Mutating a nanobody against a bacterial DUF1643 protein

The target is a bacterial DUF1643 domain-containing protein: MIVYHYLNVDIENIQERFTEDGKHRLYLKIPFLNRGNERALCIIGQNPSAANKSIADRTILYLEKFVYNNLPHYSKIIMLNLYSVVDTHKNKNEDAIREECEVLFNKIINDNNDFLIVYGVLTNQKPYYFLERAKELKIKLKDKSVYKIDIGCNYAPHPGNPKILYGNTNYNIVNYDFEDIN

The starting nanobody, numbered sequentially along the chain, is: QVQLQESGGGLVQAGGSLRLSCAASGGDIYTYPVGWFRQAPGKEREFVAASGLIPGETYYADSVRGRFTISRDNAKNTVYLEMNSLKPEDTAVYYCAARLENRKGYEPEERYDFWGQGTQVTVSS

Folding the sequences together gives this model.
Amino acid sequence: MIVYHYLNVDIENIQERFTEDGKHRLYLKIPFLNRGNERALCIIGQNPSAANKSIADRTILYLEKFVYNNLPHYSKIIMLNLYSVVDTHKNKNEDAIREECEVLFNKIINDNNDFLIVYGVLTNQKPYYFLERAKELKIKLKDKSVYKIDIGCNYAPHPGNPKILYGNTNYNIVNYDFEDIN
Amino acid sequence: QVQLQESGGGLVQAGGSLRLSCAASGGDIYTYPVGWFRQAPGKEREFVAASGLIPGETYYADSVRGRFTISRDNAKNTVYLEMNSLKPEDTAVYYCAARLENRKGYEPEERYDFWGQGTQVTVSS
Repeated sequence: MIVYHYLNVDIENIQERFTEDGKHRLYLKIPFLNRGNERALCIIGQNPSAANKSIADRTILYLEKFVYNNLPHYSKIIMLNLYSVVDTHKNKNEDAIREECEVLFNKIINDNNDFLIVYGVLTNQKPYYFLERAKELKIKLKDKSVYKIDIGCNYAPHPGNPKILYGNTNYNIVNYDFEDIN
Repeated sequence: QVQLQESGGGLVQAGGSLRLSCAASGGDIYTYPVGWFRQAPGKEREFVAASGLIPGETYYADSVRGRFTISRDNAKNTVYLEMNSLKPEDTAVYYCAARLENRKGYEPEERYDFWGQGTQVTVSS
């Protein structure tokens, strides 16, 4: 089943960046209709899906709706991830991240100040060392505004969390200080 | 372009209270981190309080923590500074300011892009 981008997304102006073979996604930049161009929210998950400028997934659709309806000061979102490998290529003899992806990830982090973390509870599972990657991210985001969805936990929940998926959709965001990362 | 206008200053006895207002026009205040600064005669302008973009994200100078409260009323496009237990050393011109960058924490005055004209607060002993 195809999941379309939220109806208030400016679909014609979505910007995507994949590696030429399509196995890694560097970003999706998703502007909203009628919100100007002043402020972007960078959202950081674990790994990208195959979602692109034409089609979304359930997670991206949720985040588009959440940000548009609850955080009206953002004119667009920028979808990023701890690793760049697209989920259908994980564990298929493919690098977790490519150097060109990491370079662009760091540039986007440097150029922005607003971050929403959605990577859920992290564990290291070779070759994906999510906890170590999150420790690196914490350093990169020093002095940045870093948020999570507030469901009463110390980690940064993913939209697939049962409290979010089947619960009340009127959650606030709060500061995230990497309390669950040691 | 957002414009800011302070009000609510005046003369008050030590131990008293005042509420300053920072009304925004030409833009929506909810899109900006906001700070209050003050300048006493012969001194450098100093940080007082700041509010980030999300509820509860507030910062205070040590000299005012526990006595002053910053808050927002986005429906009125206004930011407030509630000042309680006022002391003579709180006497100053108070300025509100807004900044484009949403860096974490309070920021020094050089990082603020839009400034109000200031309102005088005088605390008599």

Every structure and outcome here is computed, and none is measured in a laboratory.

1. Does mutating the binder's tyrosine 32 to arginine, leucine 53 to phenylalanine, glutamate 57 to proline and asparagine 102 to phenylalanine compromise recognition of the target? Prediction: yes, severely, with no reliable binding position. In the template, here the starting nanobody, Asn102 of the CDR3 loop hydrogen-bonds to target Asp114, Ser145 and Tyr147. A phenylalanine side chain cannot hydrogen-bond, a plausible cause, though the other mutations may contribute.

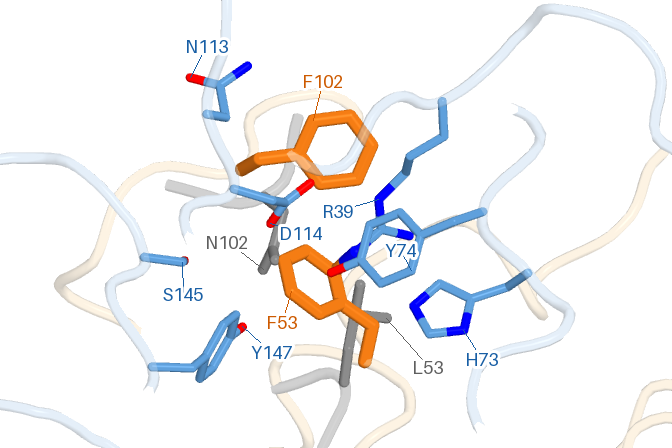
Asparagine 102 and leucine 53 to phenylalanine near target Arg39, His73, Asp114 and Tyr147, with old side chains gray, new ones orange and target residues blue. Throughout, dashed lines are the polar contacts of just the one model drawn; the discussion ignores those that don't recur across predictions.

2. Does mutating threonine 31 to tryptophan and glycine 105 to phenylalanine leave affinity intact? Prediction: no, affinity drops. In CDR1, Trp31 keeps threonine's backbone hydrogen bond to target Arg39 and its packing against His73, while Phe105 adds contact with target Asp143. Binder Arg103 now rests against target Asn113 but also nears the like-charged Lys144. The contacts offer no clear explanation for the drop.

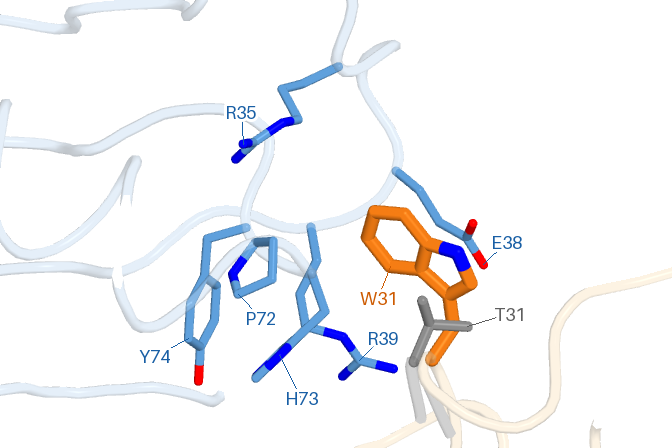
Threonine 31 to tryptophan, beside target Arg39 and His73.

3. How does the combination of threonine 31 to methionine, isoleucine 54 to leucine, arginine 103 to leucine and lysine 104 to valine look for binding? Prediction: very poor, with no dependable complex. The template's Arg103 and Lys104 form salt bridges with target Asp143 and Asp177, respectively. Hydrophobic replacements leave those acids without these partners, which may explain the loss.

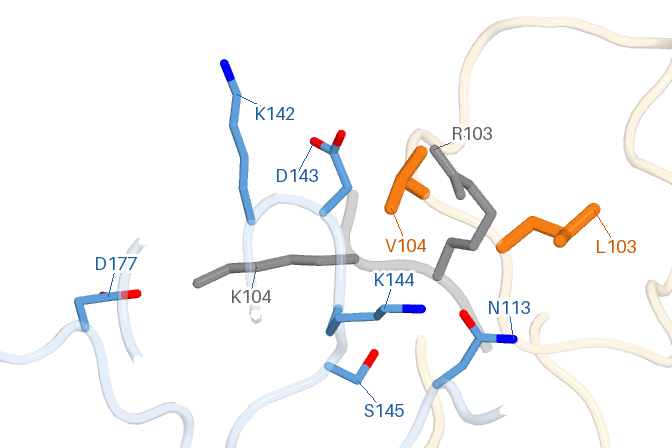
Lysine 104 to valine and arginine 103 to leucine, overlaid on the template's pose near target Asp143 and Asp177.

4. How does a variant with isoleucine 54 to leucine and glycine 105 to phenylalanine stack up against the template on binding? Prediction: far behind it, with its placement uncertain. Ile54 in CDR2 lies against target Tyr147, Ile173 and Val174, while Gly105 makes no lasting contact. Leucine preserves the hydrophobic character, so these contacts do not readily explain the result.

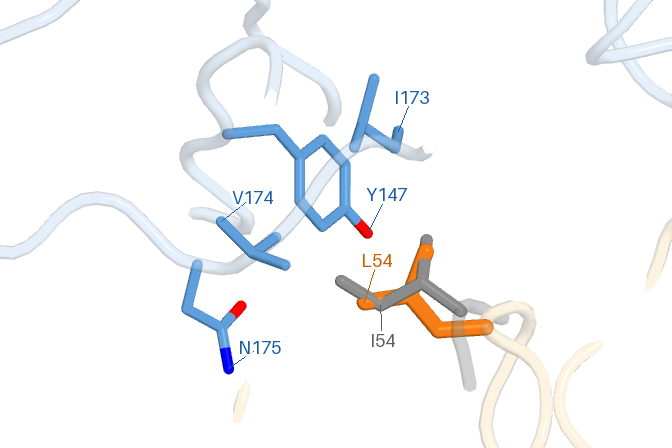
Isoleucine 54 to leucine, beside target Tyr147, Ile173 and Val174.

5. Does a variant with threonine 31 to tryptophan, isoleucine 54 to leucine, glutamate 57 to leucine and glycine 105 to phenylalanine bind less well than the template? Prediction: no, it binds better, and becomes the template. Leu54 gives up target Val174 but reaches Leu71, His73 and Tyr74, retaining Tyr147 and Ile173. Leu57 packs against target Tyr147 and Val174, where glutamate only grazed the surface. Trp31 adds contact with target Asn37, and Phe105 brushes Lys142 and Asp143. The binder's Tyr30 and Leu53 backbone gain hydrogen bonds to target His73, and its Tyr59 gains one to Asn175, although its Leu100 loses one to Arg39. Leu57 is the only mutation absent from variants 2 and 4, suggesting that it helps complete a hydrophobic patch, but it is never tested alone.

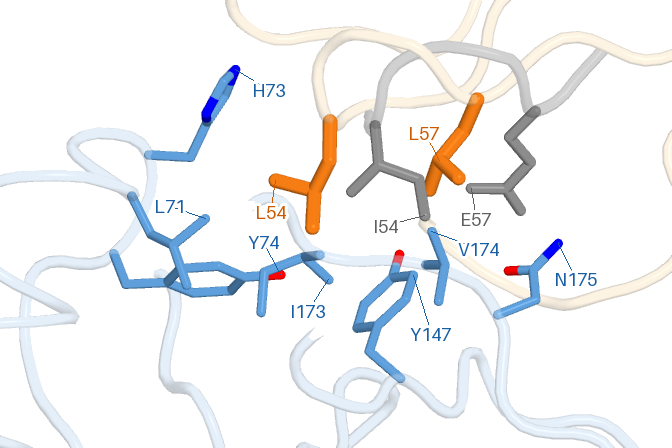
Isoleucine 54 and glutamate 57 to leucine, among target Leu71, His73, Tyr74, Tyr147, Ile173 and Val174.

6. Could mutating tryptophan 31 to phenylalanine, leucine 53 to aspartate, asparagine 102 to threonine and lysine 104 to asparagine weaken the interaction? Prediction: yes, it likely weakens it greatly, leaving no convincing complex. Aspartate puts a charge where Leu53 packs against target Arg39 and His73. Threonine may be too short for Asn102's bonds to target Asp114 and Tyr147, and Asn104 cannot form a salt bridge. Any of these could matter.

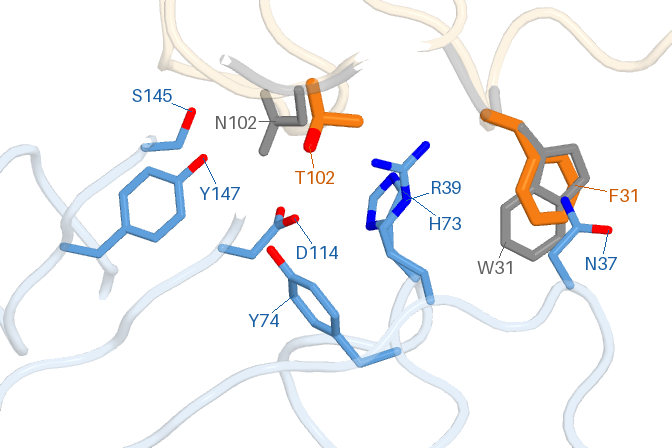
Tryptophan 31 to phenylalanine and asparagine 102 to threonine, overlaid on the template's pose near target Arg39, His73, Asp114 and Tyr147.

7. Does mutating glutamate 101 to asparagine and tyrosine 106 to phenylalanine compromise recognition? Prediction: yes, badly, and the binder finds no reliable position. Glu101 only skims target Asn113, and Tyr106 has no persistent target contact. An effect on the shape of CDR3 is conceivable, but the contacts give no explanation.

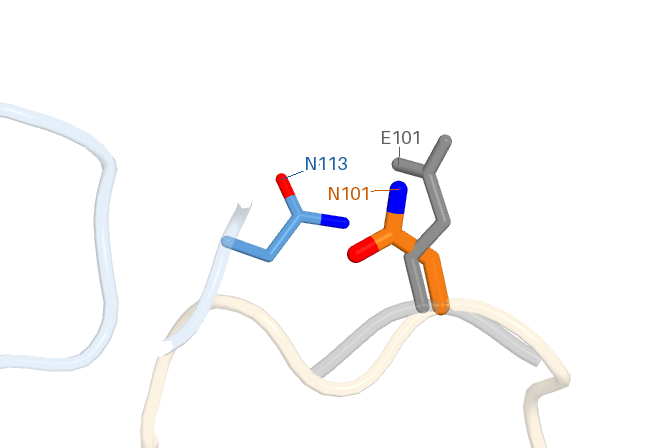
Glutamate 101 to asparagine, overlaid on the template's pose near target Asn113.

8. Does mutating leucine 57 to arginine and arginine 103 to lysine leave affinity intact? Prediction: no, affinity drops sharply, and the docking becomes uncertain. Arginine brings charge to Leu57's hydrophobic contact with target Tyr147 and Val174. Lys103 stays positive, but may not reproduce arginine's simultaneous hydrogen bond to target Asn113 and salt bridge to Asp143.

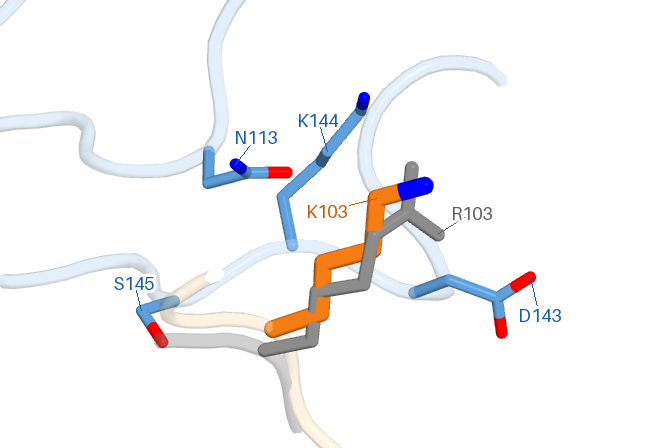
Arginine 103 to lysine, near target Asn113, Asp143 and Lys144.

9. How do tryptophan 31 to tyrosine, arginine 103 to glutamine, phenylalanine 105 to leucine and arginine 111 to isoleucine look for binding? Prediction: very poor, without a trustworthy binding position. Both template arginines form salt bridges with target Asp143, and both replacements are neutral. Losing that pairing is a reasonable suspect, although the smaller ring at binder position 31 may also pack differently against target His73.

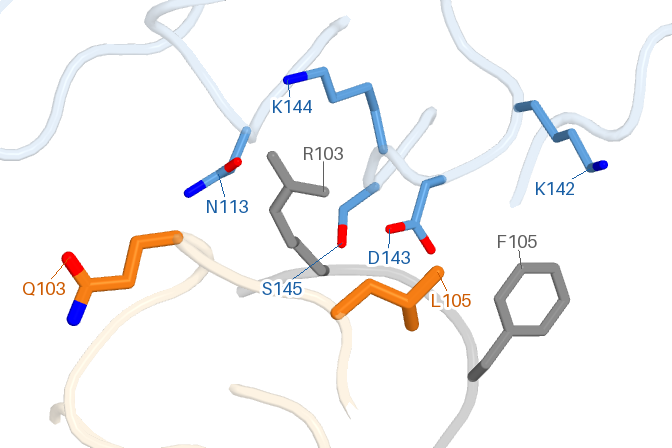
Arginine 103 to glutamine and phenylalanine 105 to leucine, overlaid on the template's pose near target Asn113, Lys142 and Asp143.

10. How does a variant with tyrosine 106 to phenylalanine and proline 108 to lysine stack up against the template on binding? Prediction: ahead of it, so both mutations are carried forward. Phe106 just brushes target Ser145, and Lys108, like the proline, makes no sustained contact, so the gain may be indirect. Phe106 also appears in variant 7, which suggests that its partner mutation makes the difference between the two results.

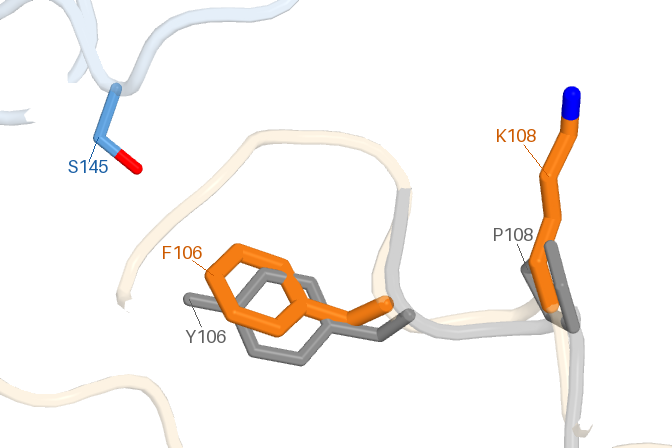
Tyrosine 106 to phenylalanine and proline 108 to lysine, with target Ser145.

11. Does a variant with leucine 54 to phenylalanine and lysine 104 to tyrosine bind less well than the template? Prediction: yes, much less well, with no settled placement. Leu54 nestles among target Leu71, His73, Tyr74, Tyr147 and Ile173, where a rigid ring may not fit. Tyr104 could keep lysine's backbone hydrogen bond to target Asp143, but not its salt bridge to Asp177.

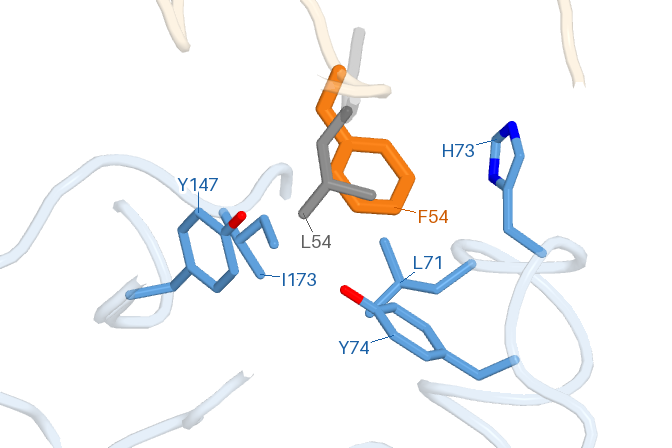
Leucine 54 to phenylalanine, among target Leu71, His73, Tyr74, Tyr147 and Ile173.

12. Could mutating tyrosine 30 to arginine and leucine 57 to glutamate weaken the interaction? Prediction: yes, probably by a great deal, as no credible complex emerges. Tyr30 both packs against and hydrogen-bonds to target His73, which a flexible arginine may not manage. Glutamate likely forfeits Leu57's packing on target Tyr147 and Val174, though the starting nanobody does dock with Glu57.

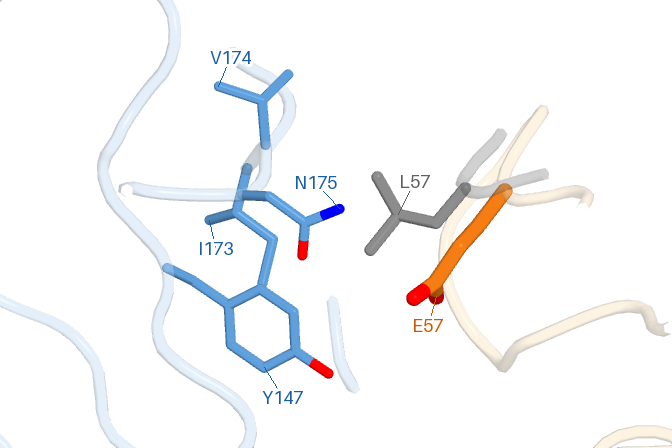
Leucine 57 to glutamate, near target Tyr147 and Val174.

13. Does mutating tyrosine 59 to serine and lysine 104 to valine compromise recognition? Prediction: yes, heavily, and the binder's position is unresolved. Serine keeps a hydroxyl but probably lacks Tyr59's reach to target Asn175. Valine removes the charge that pairs with target Asp177, so two polar links are at risk together.

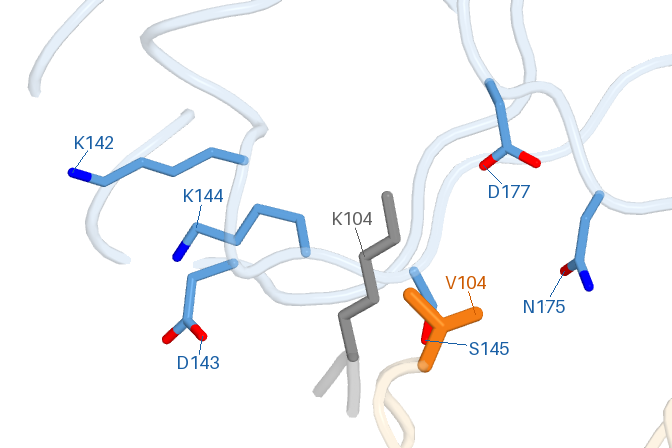
Lysine 104 to valine, overlaid on the template's pose near target Asp143 and Asp177.

14. Does mutating leucine 53 to proline, leucine 54 to asparagine, glutamate 101 to glutamine and phenylalanine 106 to tryptophan leave affinity intact? Prediction: no, affinity falls steeply, with no dependable docking. Proline may distort the backbone through which Leu53 hydrogen-bonds to target His73, and asparagine puts a polar group into Leu54's largely hydrophobic site. The other two positions touch the target only lightly.

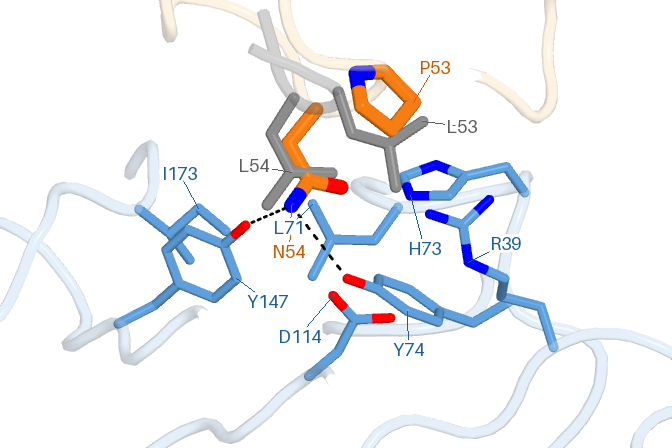
Leucine 54 to asparagine and leucine 53 to proline, near target Arg39, Leu71, His73 and Tyr147.

15. How do leucine 53 to isoleucine, leucine 54 to phenylalanine, tyrosine 59 to arginine and lysine 104 to threonine look for binding? Prediction: very poor, with no reliable complex. The first two mutations stay hydrophobic but reshape the packing around target His73. The others put at risk the hydrogen bond to target Asn175 and remove the salt bridge to Asp177. Their separate effects cannot be told apart.

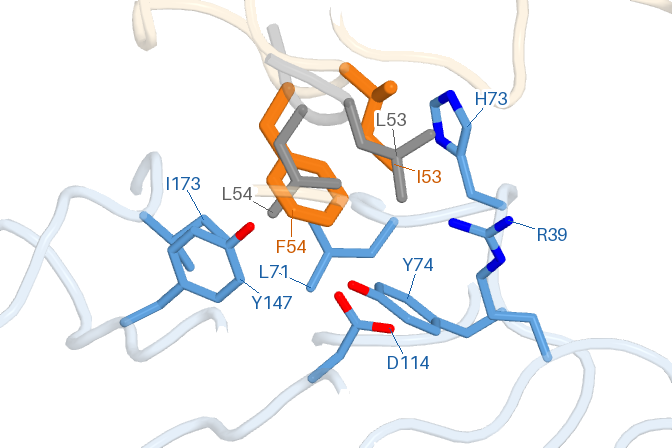
Leucine 54 to phenylalanine and leucine 53 to isoleucine, near target Arg39, His73, Tyr74 and Tyr147.

The best design overall is variant 10, predicted to bind far better than the start through a confidently modelled interface. It carries the new residues Trp31, Leu54, Leu57, Phe105, Phe106 and Lys108: QVQLQESGGGLVQAGGSLRLSCAASGGDIYWYPVGWFRQAPGKEREFVAASGLLPGLTYYADSVRGRFTISRDNAKNTVYLEMNSLKPEDTAVYYCAARLENRKFFEKEERYDFWGQGTQVTVSS

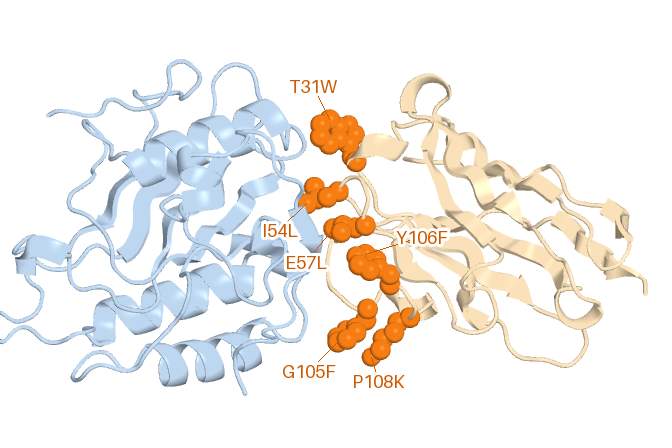
The final complex, with the target pale blue, the binder pale orange and side chains that differ from the start as orange spheres.

What does this target want from a binder? The predictions favor aromatic Tyr30 and Trp31, with Leu53, around target His73 and Arg39. They favor Leu54 and Leu57 together on the hydrophobic surface around target Tyr147, Ile173 and Val174, with binder Tyr59 reaching Asn175. In CDR3, they favor Asn102 hydrogen-bonding to target Asp114, Ser145 and Tyr147, and positive Arg103, Arg111 and Lys104 facing target Asp143 and Asp177.

They disfavor neutralizing those positive residues, replacing Asn102, or putting polar groups or bulky rings in place of the CDR2 leucines. Because every variant combines mutations, these preferences are inferences, and a residue such as Leu54 can fare very differently depending on its companions.